Designing an antibody against L-rhamnose mutarotase

The target is a bacterial L-rhamnose mutarotase, an enzyme that interconverts the two anomers of rhamnose.

Its sequence is: MKQAFVMQLKPGCEAQYRQRHDEIWPDLVVLLKDYGIADYHIYLQPQTLQLFAHCSVPDNFDGAALKQEAVMQRWWHSMSPLMATLPGSHEPLSIPLQPMFCLE

The starting antibody Fv is: VH: EVQLLESGPGLVKPSQTLSLTCTVSGGSISSSSLAWSWIRQHPGKGLEWIGYITFAGRTLYNPSLKSRVAMSVDTSKNQFSLTLSSVTAADTAVYYCARLNRKTDTFDIWGQGTLVTVSS VL: DIQMTQSPSSLSASVGDRVTIACRASQSILNWVNWYQQKPGKAPKLLIYAADKLQSGVPSRFSGSGSGTDFTLTISSVRPEDFATYFCQQSFGVPYTFGQGTKVDIK

A model of the two together, with the target as the first chain:
Amino acid sequence: MKQAFVMQLKPGCEAQYRQRHDEIWPDLVVLLKDYGIADYHIYLQPQTLQLFAHCSVPDNFDGAALKQEAVMQRWWHSMSPLMATLPGSHEPLSIPLQPMFCLE
Amino acid sequence: EVQLLESGPGLVKPSQTLSLTCTVSGGSISSSSLAWSWIRQHPGKGLEWIGYITFAGRTLYNPSLKSRVAMSVDTSKNQFSLTLSSVTAADTAVYYCARLNRKTDTFDIWGQGTLVTVSS
Amino acid sequence: DIQMTQSPSSLSASVGDRVTIACRASQSILNWVNWYQQKPGKAPKLLIYAADKLQSGVPSRFSGSGSGTDFTLTISSVRPEDFATYFCQQSFGVPYTFGQGTKVDIK
């Protein structure tokens, strides 16, 4: 199952955001793969600083449980100074994207 | 109630391979929110995290031991195992298996520990 | 690797005393610190996680505080069963690392 969403980077944080993902924590990678997340790509629109992401998840994907994992919360806390977050949270503000076309 | 129990030889000769198994009872090893760890305690010293394995077989090792350590999981036996190759006297320690609760980042359940002595 | 340094290495206390144990991280680890109690011949037991959260079943006389690099475990009124060794542990990054321990002895 495909998911796509958009997030918002703060001004001046482009290089640091890229560096943090280049140095992604090994235990976060293990966690995401255990939840079945695959083909995870993030793209930056450099004028608006929007971060466009998509990935594949299994049909039984438990996104709510993933959000409760300490590694996920710790990663969000560490990234929260660089990007927009949900009110009262370190979770990135994320807007789901509607699928419009798939070429097989 | 979930319990962990270490098993394996208590005496290992230098240059040989140390091999331990942890048996999990009272709960399933198969959970994406848990990881299964080995932690050792040297005589008169603190604790050293060796690594963990997940039920899917994904591993993460302490870089200080990575070249010598391997872990495996057998979900059908509800067990996970440690091997440490090329041991020396510096590997003498009490070895614990422990459950890493990934929701809290805690080692919340420990085995009783087993002493492994490396000696001729 | 993130080093965790405890102080003091040992202390003596009488029943009813307030005991404080310090732990310093070699870099900021936010609030990702756990505390464990270990009695002789036994495995460590989790007391505190996320710097200040009490593990289920742990007496309320145990408390944790701190953030960043400096953390404290407090026993408000020591009981006979609290004479043990205490370890801090950072869960911010791999490899997970422990402090060297603080032994709390009866005076």

The site is largely helical. One stretch presents the acidic Asp27 and Asp34 among the nonpolar Pro26, Val30 and Leu31, and another includes Glu69, Ala70, Arg74 and His77. Antibody residues carry H: or L: for the heavy or light chain and are numbered sequentially along each, while unprefixed residues belong to the target.

Each candidate is compared with the parent, the best design so far. All structures and effects described here come from computation, not experiment.

What does H:K103R do in CDR-H3? It is predicted to be beneficial. H:Lys103 only grazes Gln68, Glu69 and Ala70, whereas arginine lies against the first two, hydrogen bonding to Gln68 and forming a salt bridge with Glu69. Both side chains are positive, so the gain probably reflects arginine's reach and broad guanidinium group. This candidate becomes the parent.

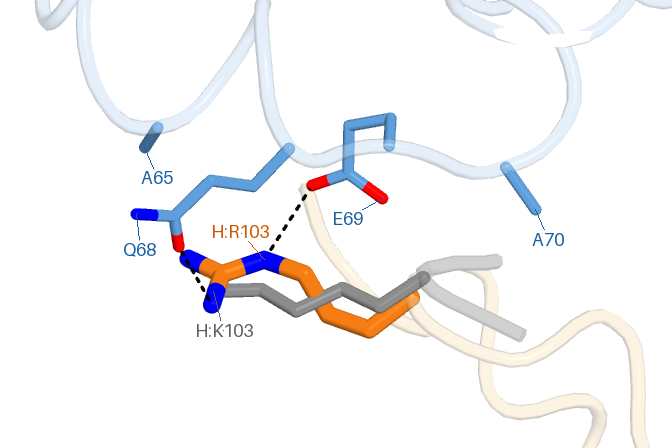
H:K103R beside Gln68 and Glu69, with the old side chain gray, the new one orange and target residues blue. Here and below, any dashes link polar atoms that lie close in one sampled model; only those that persist from model to model count as bonds in the text.

How does H:L60F fare in CDR-H2? It underperforms badly in silico. H:Leu60 rests against Pro26 and Asp27, but with phenylalanine the complex cannot be modelled reliably. The rigid ring may be too bulky for this spot, and leucine stays.

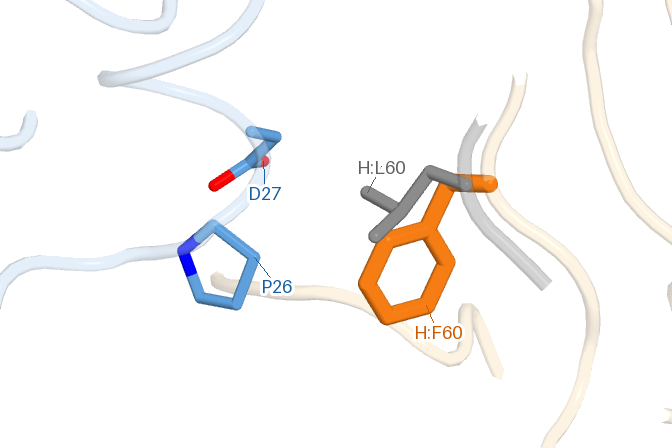
H:L60F next to Pro26 and Asp27.

What about H:Y52N + H:R103P? The pair is predicted to be strongly deleterious and is dropped. In the parent, H:Tyr52 of CDR-H2 covers Val30 and H:Arg103 engages Gln68 and Glu69. The candidate has no dependable pose. Asparagine offers less nonpolar surface, and proline removes a charge while constraining the loop, so either could be responsible.

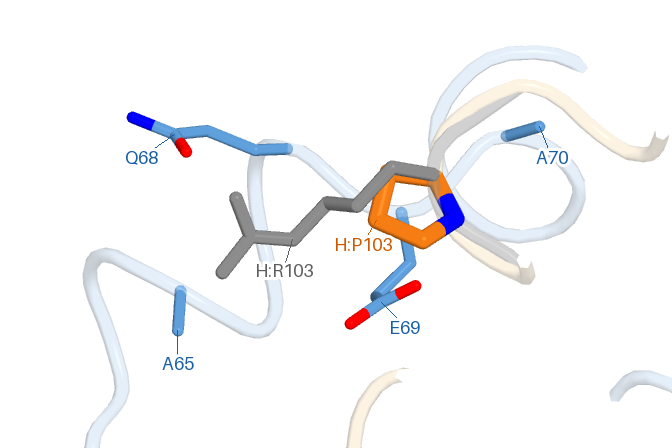
H:R103P laid onto the parent's pose, near Gln68 and Glu69.

What happens with L:L30K in CDR-L1? The candidate underperforms in silico and is set aside. Lysine keeps leucine's contact with His77 and adds a hydrogen bond to it, while L:Phe92 stops leaning on Arg74. These contacts do not clearly explain the decline, though a positive charge may be unwelcome near Arg74.

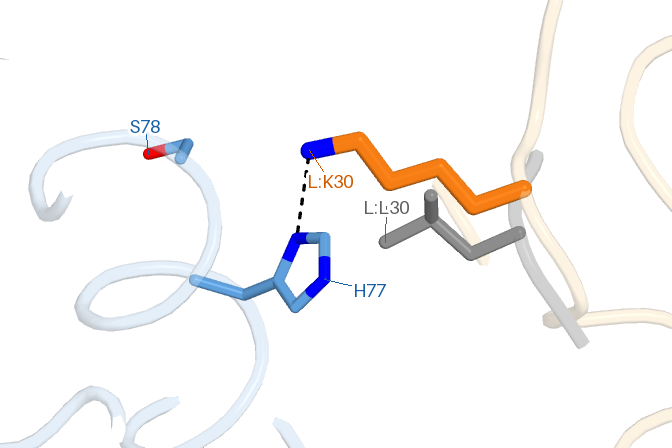
L:L30K alongside His77 and Ser78.

How does H:R103Q compare with the parent? It underperforms by a wide margin in silico, so arginine stays. Glutamine hydrogen bonds to Glu69 but gives up the salt bridge and the hold on Gln68. The light chain gains contacts with Gln73 and Trp25, while H:Ser32 leaves Tyr35 and H:Thr54 loses its hydrogen bond to Asp34. A neutral amide seems a poor replacement for the ion pair.

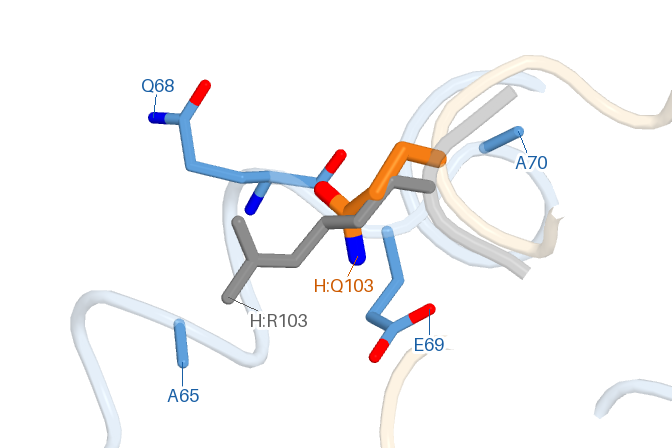
H:R103Q with Ala65, Gln68, Glu69 and Ala70.

What follows from H:T54K in CDR-H2? The predicted effect is strongly deleterious, and threonine is retained. Lysine replaces threonine's hydrogen bond and packing at Asp34 with a salt bridge. Meanwhile H:Arg102 loses Asp34 and Leu31, pairing instead with Asp27, close to the like-charged Arg74. The lysine appears to displace a well-placed partner of Asp34.

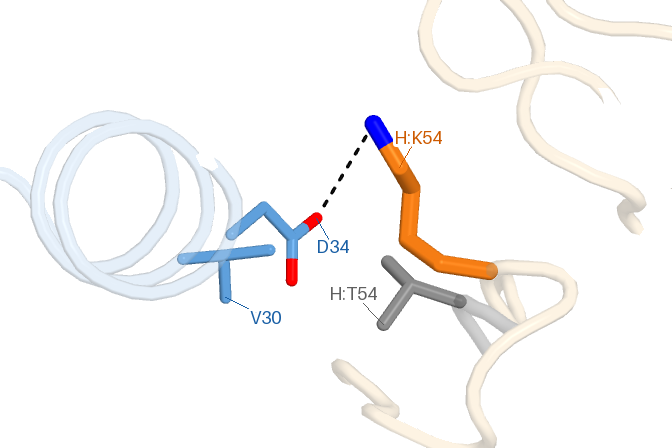
H:T54K near Val30 and Asp34.

And H:L60K? This candidate underperforms severely in silico and is discarded. No trustworthy pose emerges to compare with leucine's fit against Pro26 and Asp27. Despite the nearby acid, the position seems to call for compact nonpolar packing more than a long, charged side chain.

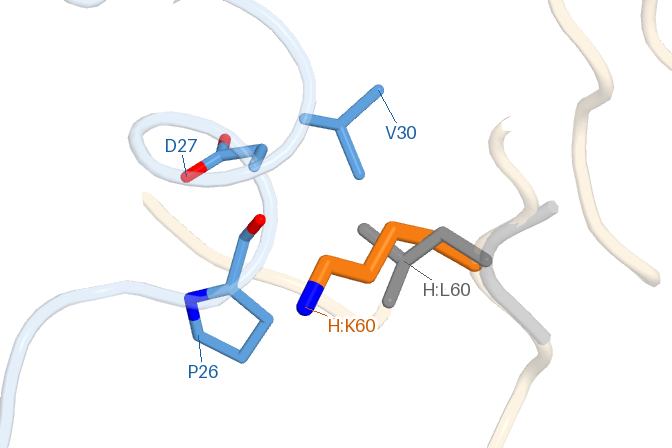
H:L60K laid onto the parent's pose, by Pro26, Asp27 and Val30.

What is the effect of H:S32V in CDR-H1? It outperforms the parent in silico and is carried forward. Serine touches Tyr35, whereas valine sits against both Asp34 and Tyr35, and neighbouring H:Ser33 gains a hydrogen bond to Glu69. The branched side chain plausibly fills the space better and settles the loop.

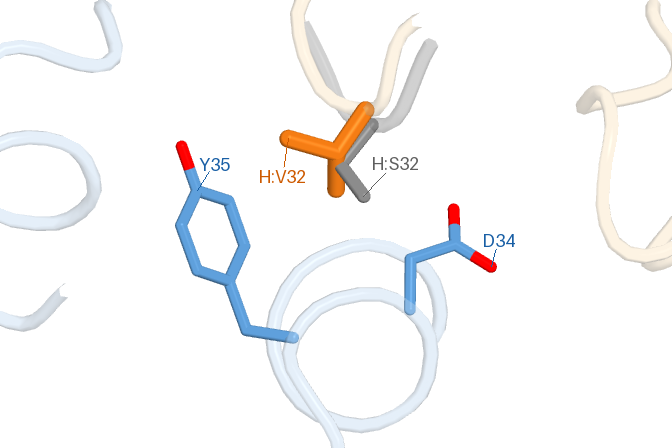
H:S32V beside Asp34 and Tyr35.

How does H:T54K behave with H:Val32 present? It is again predicted to be strongly deleterious and is not kept. Where threonine hydrogen bonds to Asp34, lysine forms a salt bridge, this time also packing against Val30 and Asp34. Yet H:Arg102 again abandons Leu31 and Asp34 for Asp27, near Arg74, and H:Val32 loses Asp34. The repetition supports the idea of two cations competing for one carboxylate.

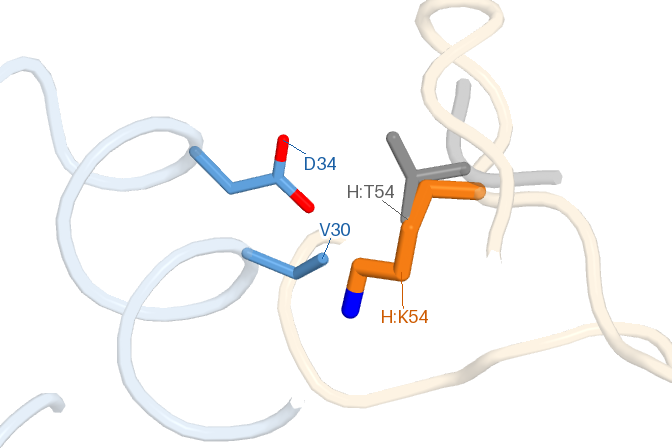
H:T54K with Val30 and Asp34.

What comes of H:A56F + H:R102E? Together they underperform heavily in silico, leaving the parent unchanged. H:Ala56 in CDR-H2 only brushes Asp34, while H:Arg102 in CDR-H3 forms a salt bridge with it, lies on Leu31 and shares a backbone hydrogen bond with Ala70. The candidate cannot be placed with confidence. Repulsion between glutamate and Asp34 is plausible, but the added ring may also contribute.

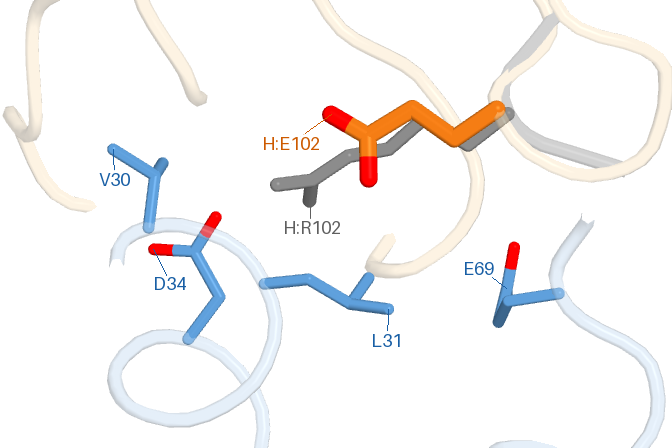
H:R102E laid onto the parent's pose, near Leu31, Asp34 and Glu69.

Where does H:T54S + L:L30Q lead? The combination is predicted to be beneficial and becomes the parent. Serine preserves threonine's hydrogen bond to Asp34 with less packing. Glutamine keeps leucine's contact with His77 and adds hydrogen bonds to that residue and the Arg74 backbone, without lysine's charge. L:Phe92 also gains contact with Trp25. The new bonds may help, but neither substitution is tested alone.

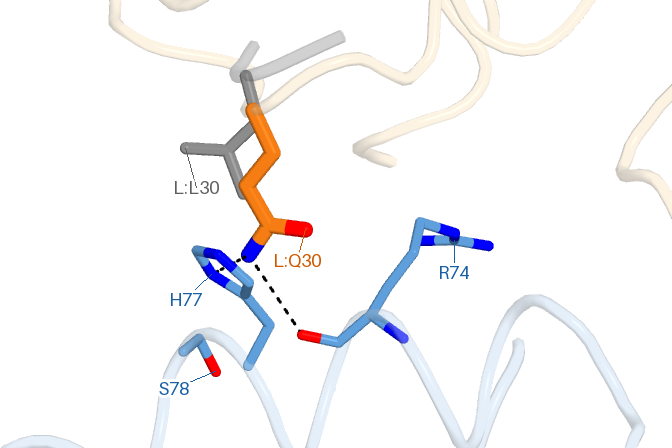
L:L30Q beside Arg74, His77 and Ser78.

What does H:L60V + H:D105E do? It is predicted to be neutral, so the parent stands. Valine keeps Asp27 and trades Pro26 for Val30. In CDR-H3, glutamate preserves aspartate's contact with Ala70 and salt bridge with Arg74, but approaches the like-charged Asp27. H:Tyr52 shifts from Val30 to Asp27, H:Arg58 picks up Val30, and L:Phe92 leaves Trp25. Gains and losses may cancel.

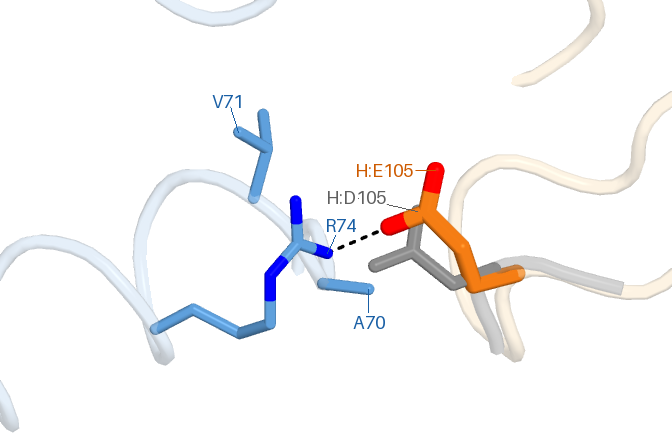
H:D105E near Ala70, Val71 and Arg74.

How does L:F92N fare in CDR-L3? It roughly matches the parent in silico and is not adopted. Asparagine loses the ring's contact with Trp25 but keeps the backbone hydrogen bond to Arg74, suggesting that the main chain matters more here than the ring.

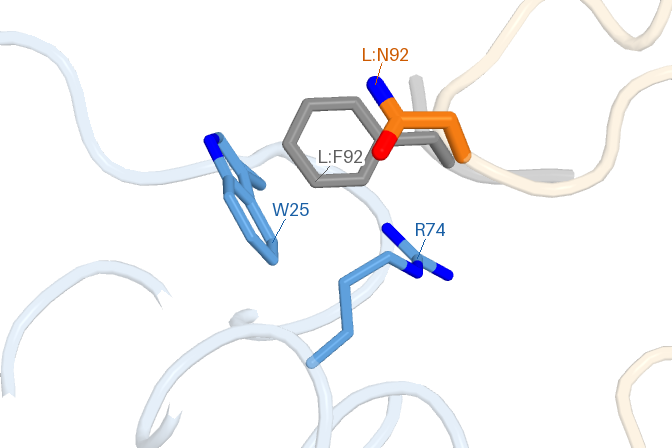
L:F92N with Trp25 and Arg74.

What about L:G93A, next along that loop? The prediction is neutral, and glycine stays. Glycine scarcely reaches Arg74 and alanine makes no persistent target contact, so the added methyl group seems to have little to act on.

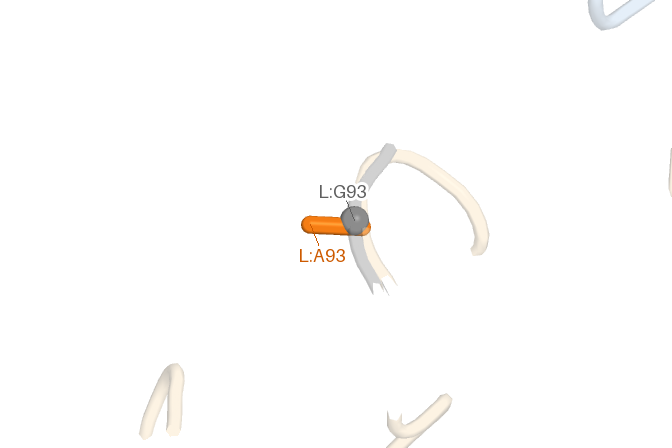
L:G93A, with no target residue close enough to draw.

What results from H:R102I + L:F92E? The pair is predicted to be highly deleterious and is rejected. It yields no reliable model of the complex. Isoleucine cannot reproduce arginine's salt bridge with Asp34, and glutamate puts a charge where phenylalanine meets Trp25. Since L:F92N is tolerated, suspicion falls on losing H:Arg102, although the glutamate could also be harmful.

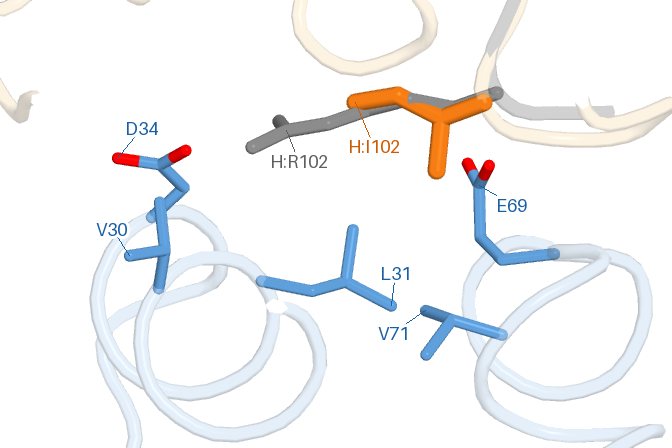
H:R102I laid onto the parent's pose, near Val30, Leu31 and Asp34.

How does H:R103W compare? It falls far short of the parent in silico, and arginine is kept. In the parent, arginine lies along Ala65, Gln68 and Glu69 and forms a salt bridge with the last. Tryptophan still touches Gln68 and hydrogen bonds to Glu69, but the salt bridge, the Ala65 contact and the bond from H:Ser33 to Glu69 disappear. Bulk apparently cannot replace a well-positioned charge.

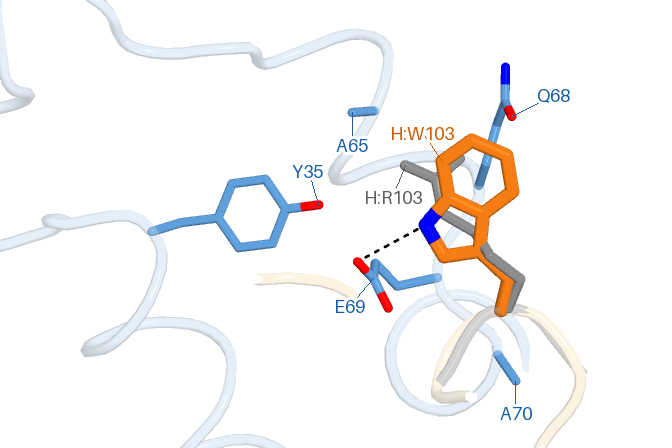
H:R103W among Tyr35, Ala65, Gln68 and Glu69.

The best design overall carries H:S32V + H:T54S + H:K103R + L:L30Q. It greatly outperforms the starting antibody in silico, and its interface is modelled with confidence.

Its sequence is: VH: EVQLLESGPGLVKPSQTLSLTCTVSGGSISSVSLAWSWIRQHPGKGLEWIGYISFAGRTLYNPSLKSRVAMSVDTSKNQFSLTLSSVTAADTAVYYCARLNRRTDTFDIWGQGTLVTVSS VL: DIQMTQSPSSLSASVGDRVTIACRASQSIQNWVNWYQQKPGKAPKLLIYAADKLQSGVPSRFSGSGSGTDFTLTISSVRPEDFATYFCQQSFGVPYTFGQGTKVDIK

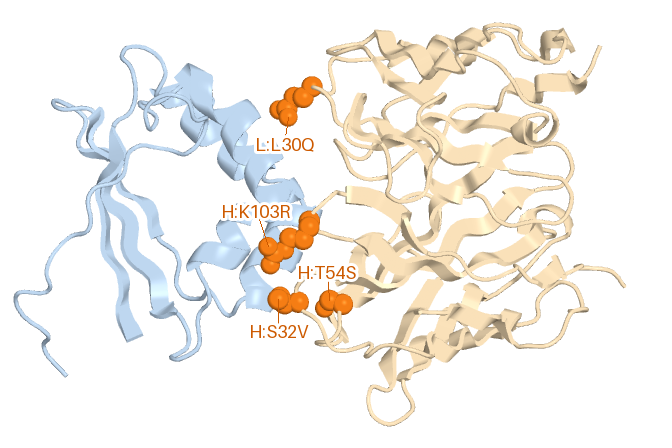
The whole final complex, with the target pale blue, the antibody pale orange and the substituted side chains as orange spheres.

What, then, does this target want from a binder? The predictions favor arginines at H:102 and H:103, facing Asp34 and Glu69, with H:Arg58 also pairing with Asp34 and an acid at H:105 meeting Arg74. They favor valine at H:32 against Tyr35, a small hydroxyl side chain at H:54 and a modest aliphatic one at H:60. Neutral, polar glutamine appears to suit L:30 near His77, though it is assessed only alongside H:T54S. H:Tyr52 on Val30, L:Trp32 on Ala70 and Arg74, and the CDR-L3 hydrogen bonds to Arg74 and Asp27 round out the modelled interface.

The predictions argue against lysine at H:54 or L:30, phenylalanine or lysine at H:60, uncharged replacements for H:Arg103 and, on the evidence of paired substitutions only, replacing H:Arg102. A new salt bridge or hydrogen bond should always be weighed against the contacts it displaces.